# Supplementary Note: Sequence Edits in a Minibinder Against a RusA Family Endodeoxyribonuclease

## Target surface and starting design

The surface covered by the binder is built around one helix of the target, with nearby loops, a strand edge and part of a second helix at its margins. The target is the RusA family crossover junction endodeoxyribonuclease from Polycladomyces; enzymes of this family cut Holliday junctions, the four-way DNA intermediates of recombination. Every structure and every reported effect below was computed from a structure prediction model's view of the interface; nothing was measured.

Target sequence: MNRFTFTVAGRCVPAPRMTYRGKRSPKVLRYMSYRHDVAWAAKAAKVPRFDGPVAVKMDIYLLKYGKEGDIDNMQKIILDALNGIAWSDDRQVAEIHARKHYVTTPQKEQVQVTVTKYTPEKEVATG

Starting binder sequence: DEDEAENDNAEDPEELARYFFRRLRRMLRHNAEGLGNPEIFPLILRHALFYISLMLYVIFFMQ

The two are predicted to dock like this:
Amino acid sequence: MNRFTFTVAGRCVPAPRMTYRGKRSPKVLRYMSYRHDVAWAAKAAKVPRFDGPVAVKMDIYLLKYGKEGDIDNMQKIILDALNGIAWSDDRQVAEIHARKHYVTTPQKEQVQVTVTKYTPEKEVATG
Amino acid sequence: DEDEAENDNAEDPEELARYFFRRLRRMLRHNAEGLGNPEIFPLILRHALFYISLMLYVIFFMQ
């Protein structure tokens, strides 16, 4: 079974929609550092480059405090970071499961990512 | 509930440097077992240097 799980410590940083590229704002720096953390965690867990379709599961653990961003923006930073590591092309991502969990302390904020080989074994009724 | 939002984007460079330090510390604690692994240790070192570089940038460039 080709299933790999890794954890990225700390609060997930959603991809910024608007950026001041030439200004190097604190928001952009937090985003860049978190994206680097995701890539590092995947490499440390020895996540291979998959040849075919993959399924990605993301369990996102957050303090319920302030603005946390949308789950799709949180998915985006994780998927962007894994492109070129776990897969060569985002089109290989055939299934995405993302879920928020609320925790009570900052120390418990994290993201658990599971990458598995996607095998579409469903039978489709012909009609 | 009422919310005393701290949506201040003008962040104190010390706060941002502390943020990167906290992330570095968490990474080192999580990967402490890898410090003795020759496959993992270079990755840990490179990642730590990345954070140190970010902290130095924040301290010197954004003050």

The central target helix offered a mixed surface: greasy Pro26 and Leu29, basic Arg30, small Ser33, then His36, acidic Asp37 and broad Trp40. In the starting model, two binder helices lay against it. From binder helix 1, Leu16, Tyr19 and Phe20 covered the Pro26 to Ser33 stretch, while Arg23 formed a salt bridge with Asp37. From helix 2, Leu43 and Ile44 covered Trp40, His47 and Tyr51 bonded to Asp37, and Phe50 and Leu54 rested on Ser33. Each variant below was compared with the baseline, meaning the best design up to that point.

## 1. Tyr19 to Asn with Leu43 to Tyr

This variant joined two edits, Tyr19 to Asn in helix 1 and Leu43 to Tyr in helix 2. The modelled interface deteriorated, and the baseline was kept. Tyr19 had rested on target Arg30 and Leu43 on target Trp40; neither replacement was placed with confidence. Asn offers less surface than Tyr, which may have weakened the cover over Arg30, but the two effects cannot be separated.

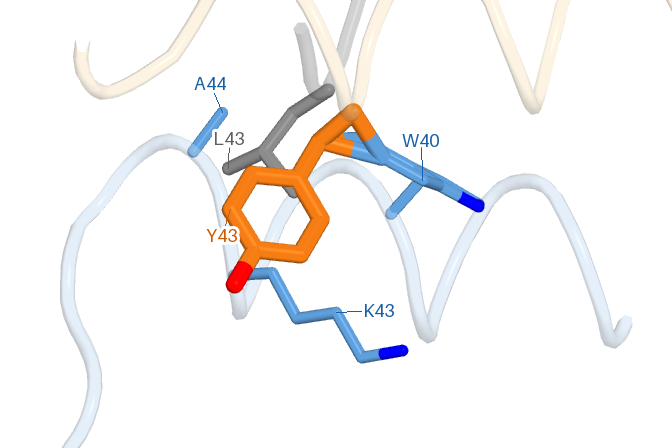
Binder edit Leu43 to Tyr, with the old side chain in gray, the new one in orange and target residues Trp40, Lys43 and Ala44 in blue. Each close-up shows one of several predicted models, with close polar atoms joined by dashes; the text counts only contacts that most of the models share.

## 2. His30 to Arg

Near the end of helix 1, His30 was changed to Arg. The modelled interface was essentially unchanged, so the edit was not carried forward. His30 had only grazed target Thr7. Arg30 of the binder lay against target Ala9 and hydrogen-bonded to Gln110, while binder Asn31 and Leu43 also gained contacts with Trp40. The longer, charged side chain probably reached further, yet these additions brought no predicted benefit.

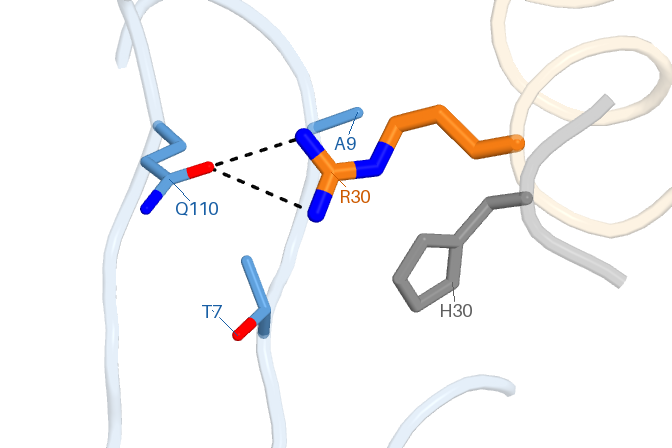
Binder edit His30 to Arg, shown with target residues Thr7, Ala9 and Gln110.

## 3. Met27 to Phe

Here Met27, on helix 1, became Phe. The modelled interface improved greatly, and this design became the new baseline. Met27 had made only slight contact with target Trp40, whereas Phe27 packed against it. An aromatic ring is a natural partner for Trp, which probably contributed. Elsewhere, binder Asn31 also settled on Trp40, Phe20 reached target Arg30, and the backbone of binder Ala10 hydrogen-bonded to Arg30.

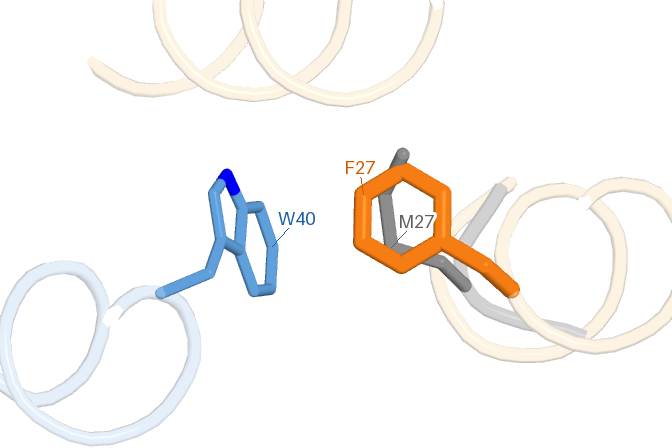
Binder edit Met27 to Phe, shown with target residue Trp40.

## 4. Leu35 to Ile

Leu35, at the end of helix 1, was replaced by Ile. The modelled interface deteriorated, and the baseline stood. Neither side chain held a steady contact with the target. Binder Asp8 gained contact with target Lys27 and Glu11 a salt bridge with Arg30, while the Ala10 backbone bond to Arg30 disappeared. These contacts do not explain the result.

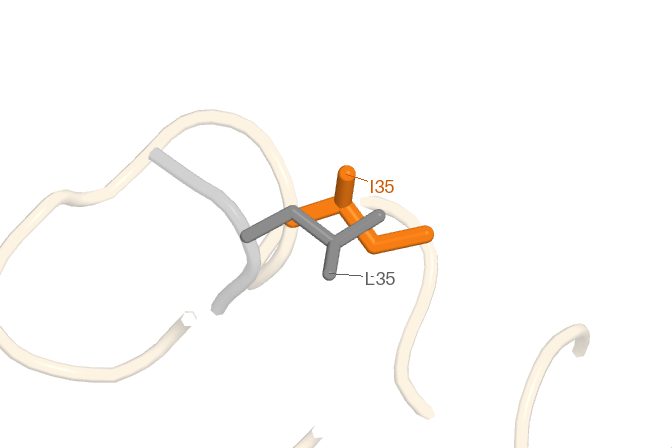
Binder edit Leu35 to Ile, with no target residue close enough to be drawn.

## 5. Tyr51 to Asn

In the middle of helix 2, Tyr51 was changed to Asn. This sharply worsened the modelled interface, and the edit was dropped. Tyr51 had packed on target Ser33 and Asp37 and hydrogen-bonded to Asp37; Asn51 had no reliable placement. Asn is polar but much smaller and has no ring, so it probably could not fill the same space.

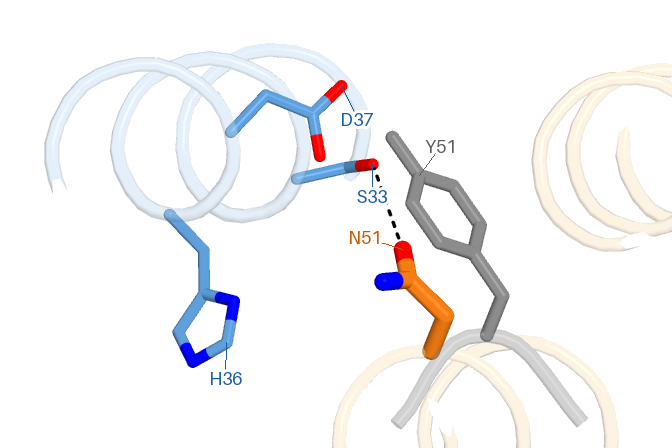
Binder edit Tyr51 to Asn, shown with target residues Ser33, His36 and Asp37.

## 6. His47 to Trp

One helical turn earlier, His47 became Trp. A severe deterioration of the modelled interface followed, leaving the baseline in place. His47 had nestled among target His36, Asp37 and Trp40 and hydrogen-bonded to Asp37. Trp47 was not placed with confidence. The likely difficulty was size: Trp is far bulkier than His in a spot already crowded by target side chains.

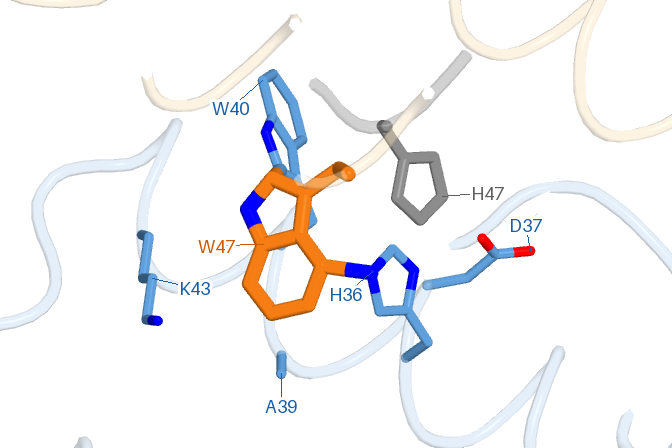
Binder edit His47 to Trp, shown with target residues His36, Asp37, Ala39, Trp40 and Lys43.

## 7. Asn31 to Met with Ile40 to Leu

Two edits were combined: Asn31 to Met in helix 1 and Ile40 to Leu in helix 2. The modelled interface became much worse, and neither edit was retained. Met31 still covered target Trp40, and Leu40 touched target Ala44 as lightly as Ile40 had. The binder shifted, however, and Phe20 and the Ala10 backbone both lost Arg30. The local contacts do not account for so large a drop.

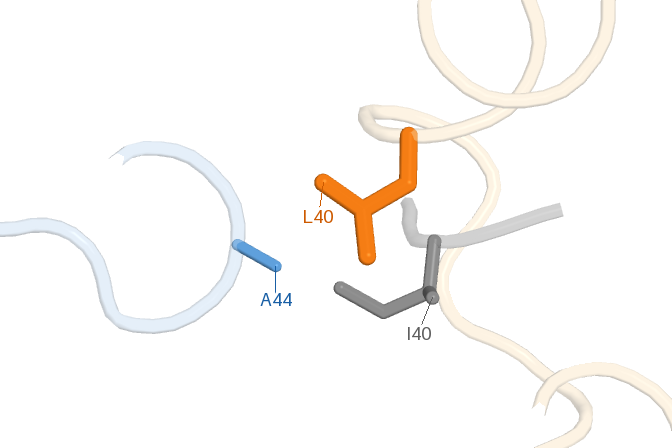
Binder edit Ile40 to Leu, shown with target residue Ala44.

## 8. Glu11 to Tyr with Arg23 to Tyr

Loop residue Glu11 and helix 1 residue Arg23 were both changed to Tyr. The modelled interface deteriorated severely, so the baseline remained. Glu11 had only skimmed target Pro26, but Arg23 had formed a salt bridge with Asp37 and a hydrogen bond to the backbone of Ala9. Neither Tyr was placed with confidence. Losing the positive charge opposite Asp37 is a plausible cause, though the edits were not tested apart.

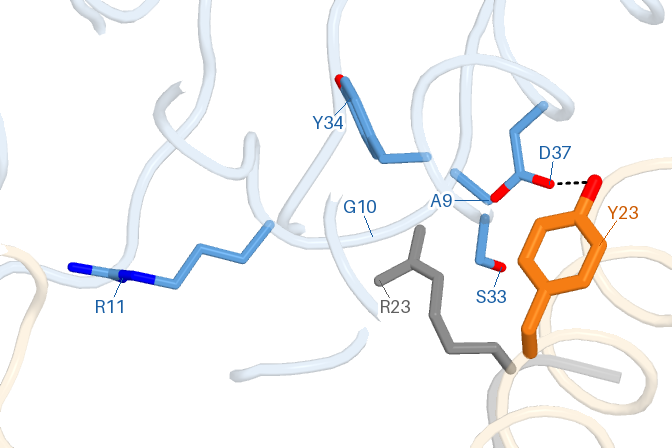
Binder edit Arg23 to Tyr, shown with target residues Ala9, Gly10, Arg11, Ser33, Tyr34 and Asp37.

## 9. Asn31 to Ser

Asn31 was edited alone, to Ser. The modelled interface deteriorated, and the edit was set aside. Asn31 had lain against target Trp40; the shorter Ser31 only brushed it. Binder Leu43 also lost its packing on Trp40, and the Ala10 backbone lost its bond to Arg30. Reduced cover over the broad Trp ring probably contributed.

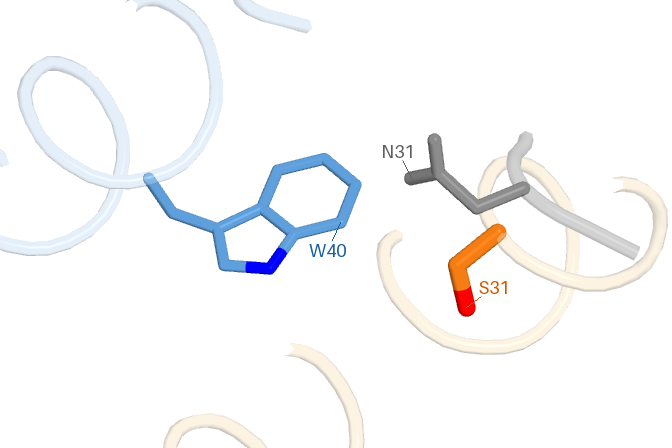
Binder edit Asn31 to Ser, shown with target residue Trp40.

## 10. Leu16 to Ile

At the start of helix 1, Leu16 was changed to Ile. The modelled interface held steady, neither better nor worse in any clear way, and the baseline was kept. Leu16 had covered target Pro26 and Arg30; Ile16 kept Pro26 only. The binder shifted slightly in its placement and the Ala10 backbone bond to Arg30 was lost. Ile is as greasy as Leu, which may be why the swap was tolerated.

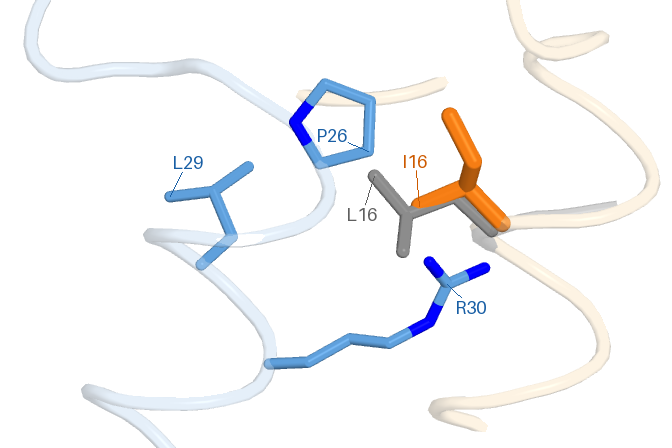
Binder edit Leu16 to Ile, shown with target residues Pro26, Leu29 and Arg30.

## 11. His47 to Tyr with Tyr51 to His

This variant in effect exchanged two helix 2 residues, through the edits His47 to Tyr and Tyr51 to His. The modelled interface was far poorer, and the baseline was unchanged. Both original side chains had hydrogen-bonded to target Asp37, with His47 also against His36 and Trp40 and Tyr51 against Ser33. Neither replacement found a dependable position. The same two residue types thus appear not to be interchangeable, perhaps because they differ in size.

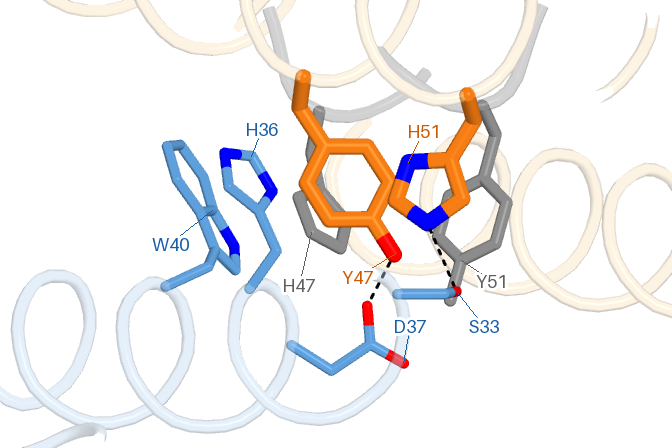
Binder edits His47 to Tyr and Tyr51 to His, shown with target residues Ser33, His36, Asp37 and Trp40.

## 12. Asp12 to Thr with Arg46 to Glu

Loop residue Asp12 became Thr and helix 2 residue Arg46 became Glu. The modelled interface improved greatly, and both edits passed into the new baseline. Position 12 had no steady target contact before or after. Arg46 had none either, but Glu46 hydrogen-bonded to target His36. An acidic side chain may suit this histidine better than a basic one, although the pair was never separated. The gain came despite costs: Ile44 left Trp40, Arg23 lost its bond to the Ala9 backbone, and binder Glu6 sat near the like-charged Glu109.

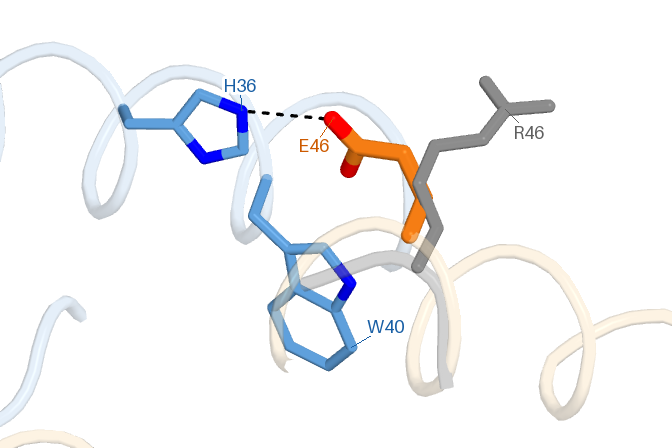
Binder edit Arg46 to Glu, shown with target residues His36 and Trp40.

## 13. Ala10 to Gly with Tyr57 to Phe

The edits were Ala10 to Gly in the loop and Tyr57 to Phe in helix 2. The modelled interface deteriorated, and the baseline was retained. Gly10 kept the backbone hydrogen bond to target Arg30, and Phe57 still covered Arg24 and Leu29. Binder Asp8 did lose its salt bridge with target Arg11, but Leu16 and Ile44 gained packing. The contacts leave the decline largely unexplained.

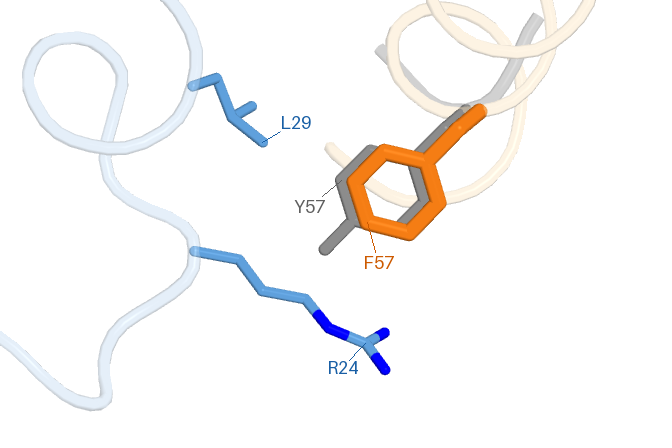
Binder edit Tyr57 to Phe, shown with target residues Arg24 and Leu29.

## 14. Ala10 to Ser with Phe50 to Pro

Ala10 was changed to Ser and, in helix 2, Phe50 to Pro. The modelled interface collapsed to a much poorer state, and neither edit was kept. Ser10 lost the backbone bond to Arg30. Pro50 still touched target His36 but no longer Ser33, and loop residues Asp3 and Asp8 lost their bonds to Gln107 and Arg11. Proline tends to disrupt helices, a likely contributor here, though the Ala10 edit may also have mattered.

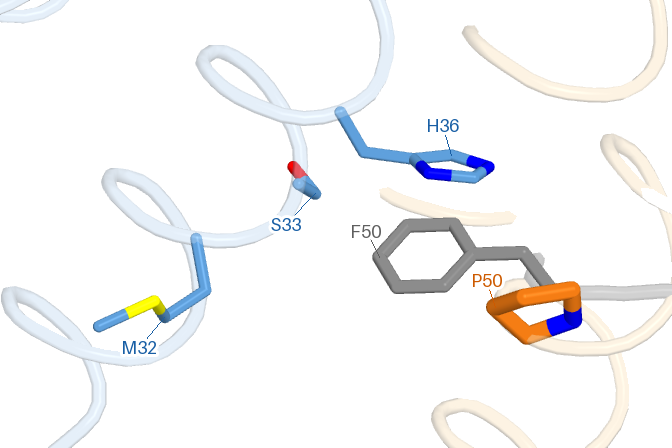
Binder edit Phe50 to Pro, shown with target residues Met32, Ser33 and His36.

## 15. His30 to Tyr with Phe50 to Asp

The pair tested here was His30 to Tyr in helix 1 and Phe50 to Asp in helix 2. The modelled interface showed no clear change, so the baseline stayed. Tyr30 lay on target Thr7 and Ala9, where His30 had only grazed Ala9. Asp50 gave up Ser33 but hydrogen-bonded to His36, while Glu46 and His47 lost their own bonds to that histidine. One acidic partner may have stood in for another.

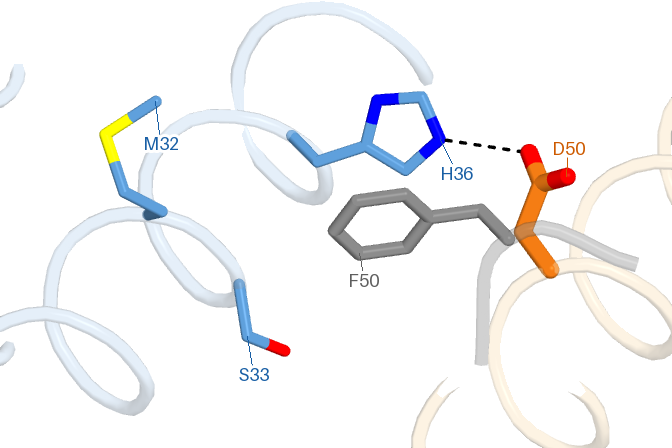
Binder edit Phe50 to Asp, shown with target residues Met32, Ser33 and His36.

## 16. Glu11 to Asp with Arg26 to Gly

Glu11 was shortened to Asp, and Arg26 in helix 1 was cut back to Gly. The modelled interface deteriorated, and the edits were not adopted. Asp11 barely met target Pro26, and Gly26 lost the contact Arg26 had made with Ala9. Binder Asp3 and Glu6 also lost hydrogen bonds, to Gln107 and the Arg11 backbone. Less side chain probably meant less cover, but the shares of the two edits are unknown.

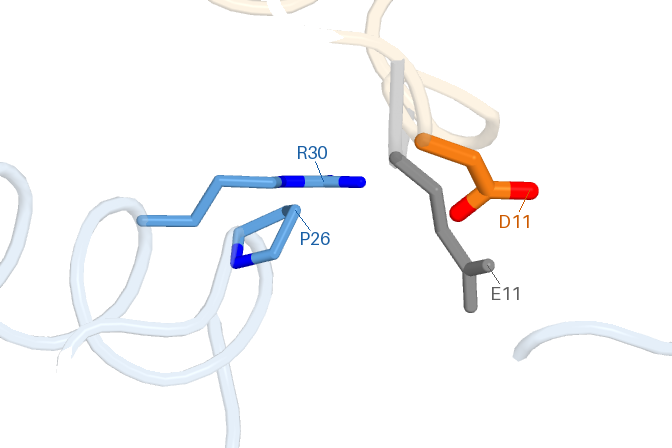
Binder edit Glu11 to Asp, shown with target residues Pro26 and Arg30.

## 17. Glu2 to Gln with Tyr51 to Phe

Loop residue Glu2 became Gln, and Tyr51 became Phe. A large deterioration appeared in the modelled interface, and the baseline was kept. Glu2 had only grazed target Pro106 and Gln107. Phe51 lost the hydrogen bond to Asp37 and much of the packing on Ser33 and Asp37, while the binder shifted. Phe keeps the ring of Tyr but lacks its hydroxyl, so the missing polar group may have been costly.

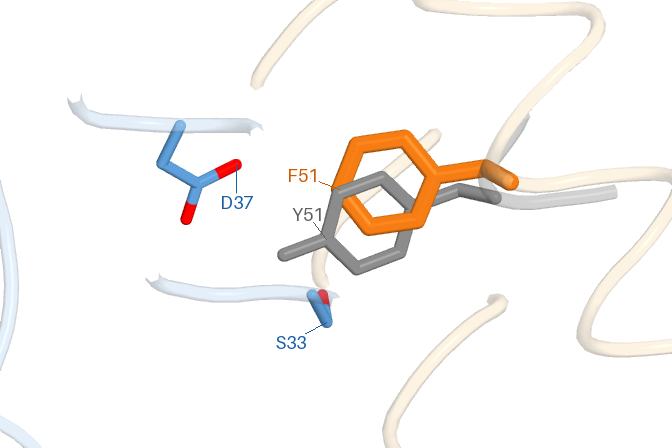
Binder edit Tyr51 to Phe, shown with target residues Ser33 and Asp37.

## 18. Glu6 to Gln

In the N-terminal loop, Glu6 was changed to Gln. The modelled interface deteriorated, and the baseline stood. Glu6 had hydrogen-bonded to the backbone of target Arg11, and its own backbone had bonded to Tyr65. Gln6 had no steady contact, and neighbouring Asp3 and Asp8 lost theirs with Gln107, Arg11 and Arg30. Removing the charge also ended the crowding with Glu109, without net benefit; a negative charge near basic Arg11 may matter more.

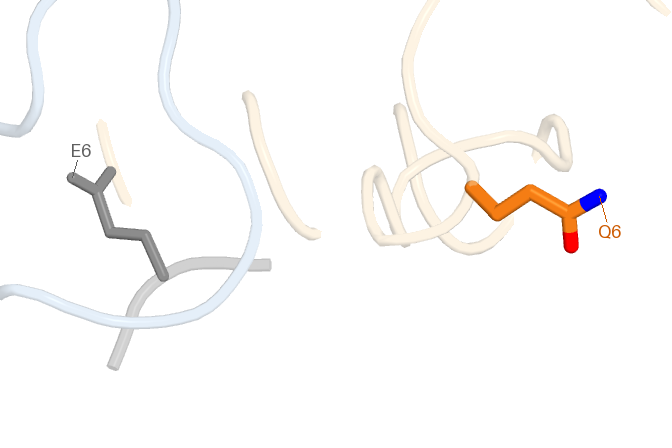
Binder edit Glu6 to Gln, with the old binder laid onto the new pose and no target residue close enough to be drawn.

## Final design

The best design carried Met27 to Phe, Asp12 to Thr and Arg46 to Glu. Its modelled interface was greatly improved over that of the starting design, and its pose was predicted with confidence.

Final binder sequence: DEDEAENDNAETPEELARYFFRRLRRFLRHNAEGLGNPEIFPLILEHALFYISLMLYVIFFMQ

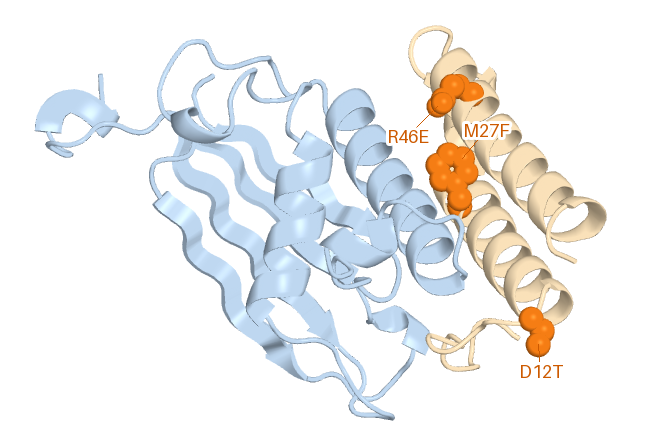
The whole final complex, with the target in pale blue, the binder in pale orange and the side chains that differ from the starting design as orange spheres.

## What this target surface favoured

The predictions favored a binder that covered target Trp40 and met Asp37 with well-fitted polar groups. At position 27, aromatic Phe was preferred to Met against Trp40. Position 31 favored Asn: Ser was worse alone, and Met was much worse alongside another edit, even though it still covered Trp40.

Around Asp37, the predictions favored His at 47 and Tyr at 51. Trp at 47 and Asn at 51 each failed alone; the other replacements failed in combinations. Tyr51 appeared to need both its ring and its hydroxyl. Arg23 supplied a positive charge opposite Asp37, and its loss coincided with a large decline, though Glu11 changed too.

Near His36, an acidic residue at 46 looked favorable, with the caution that Asp12 changed alongside it. Asp was also tolerated at 50 in a paired variant, whereas Pro there accompanied a steep decline and is best avoided within the helix. Over Pro26, a greasy residue at 16 sufficed, either Leu or Ile. In the N-terminal loop, acidic Glu6 was preferred to neutral Gln beside Arg11.

Contacts alone were an incomplete guide: new ones at position 30 brought no clear gain, and Leu35 to Ile was unfavorable without touching the target. Whether any of these designs binds remains unknown.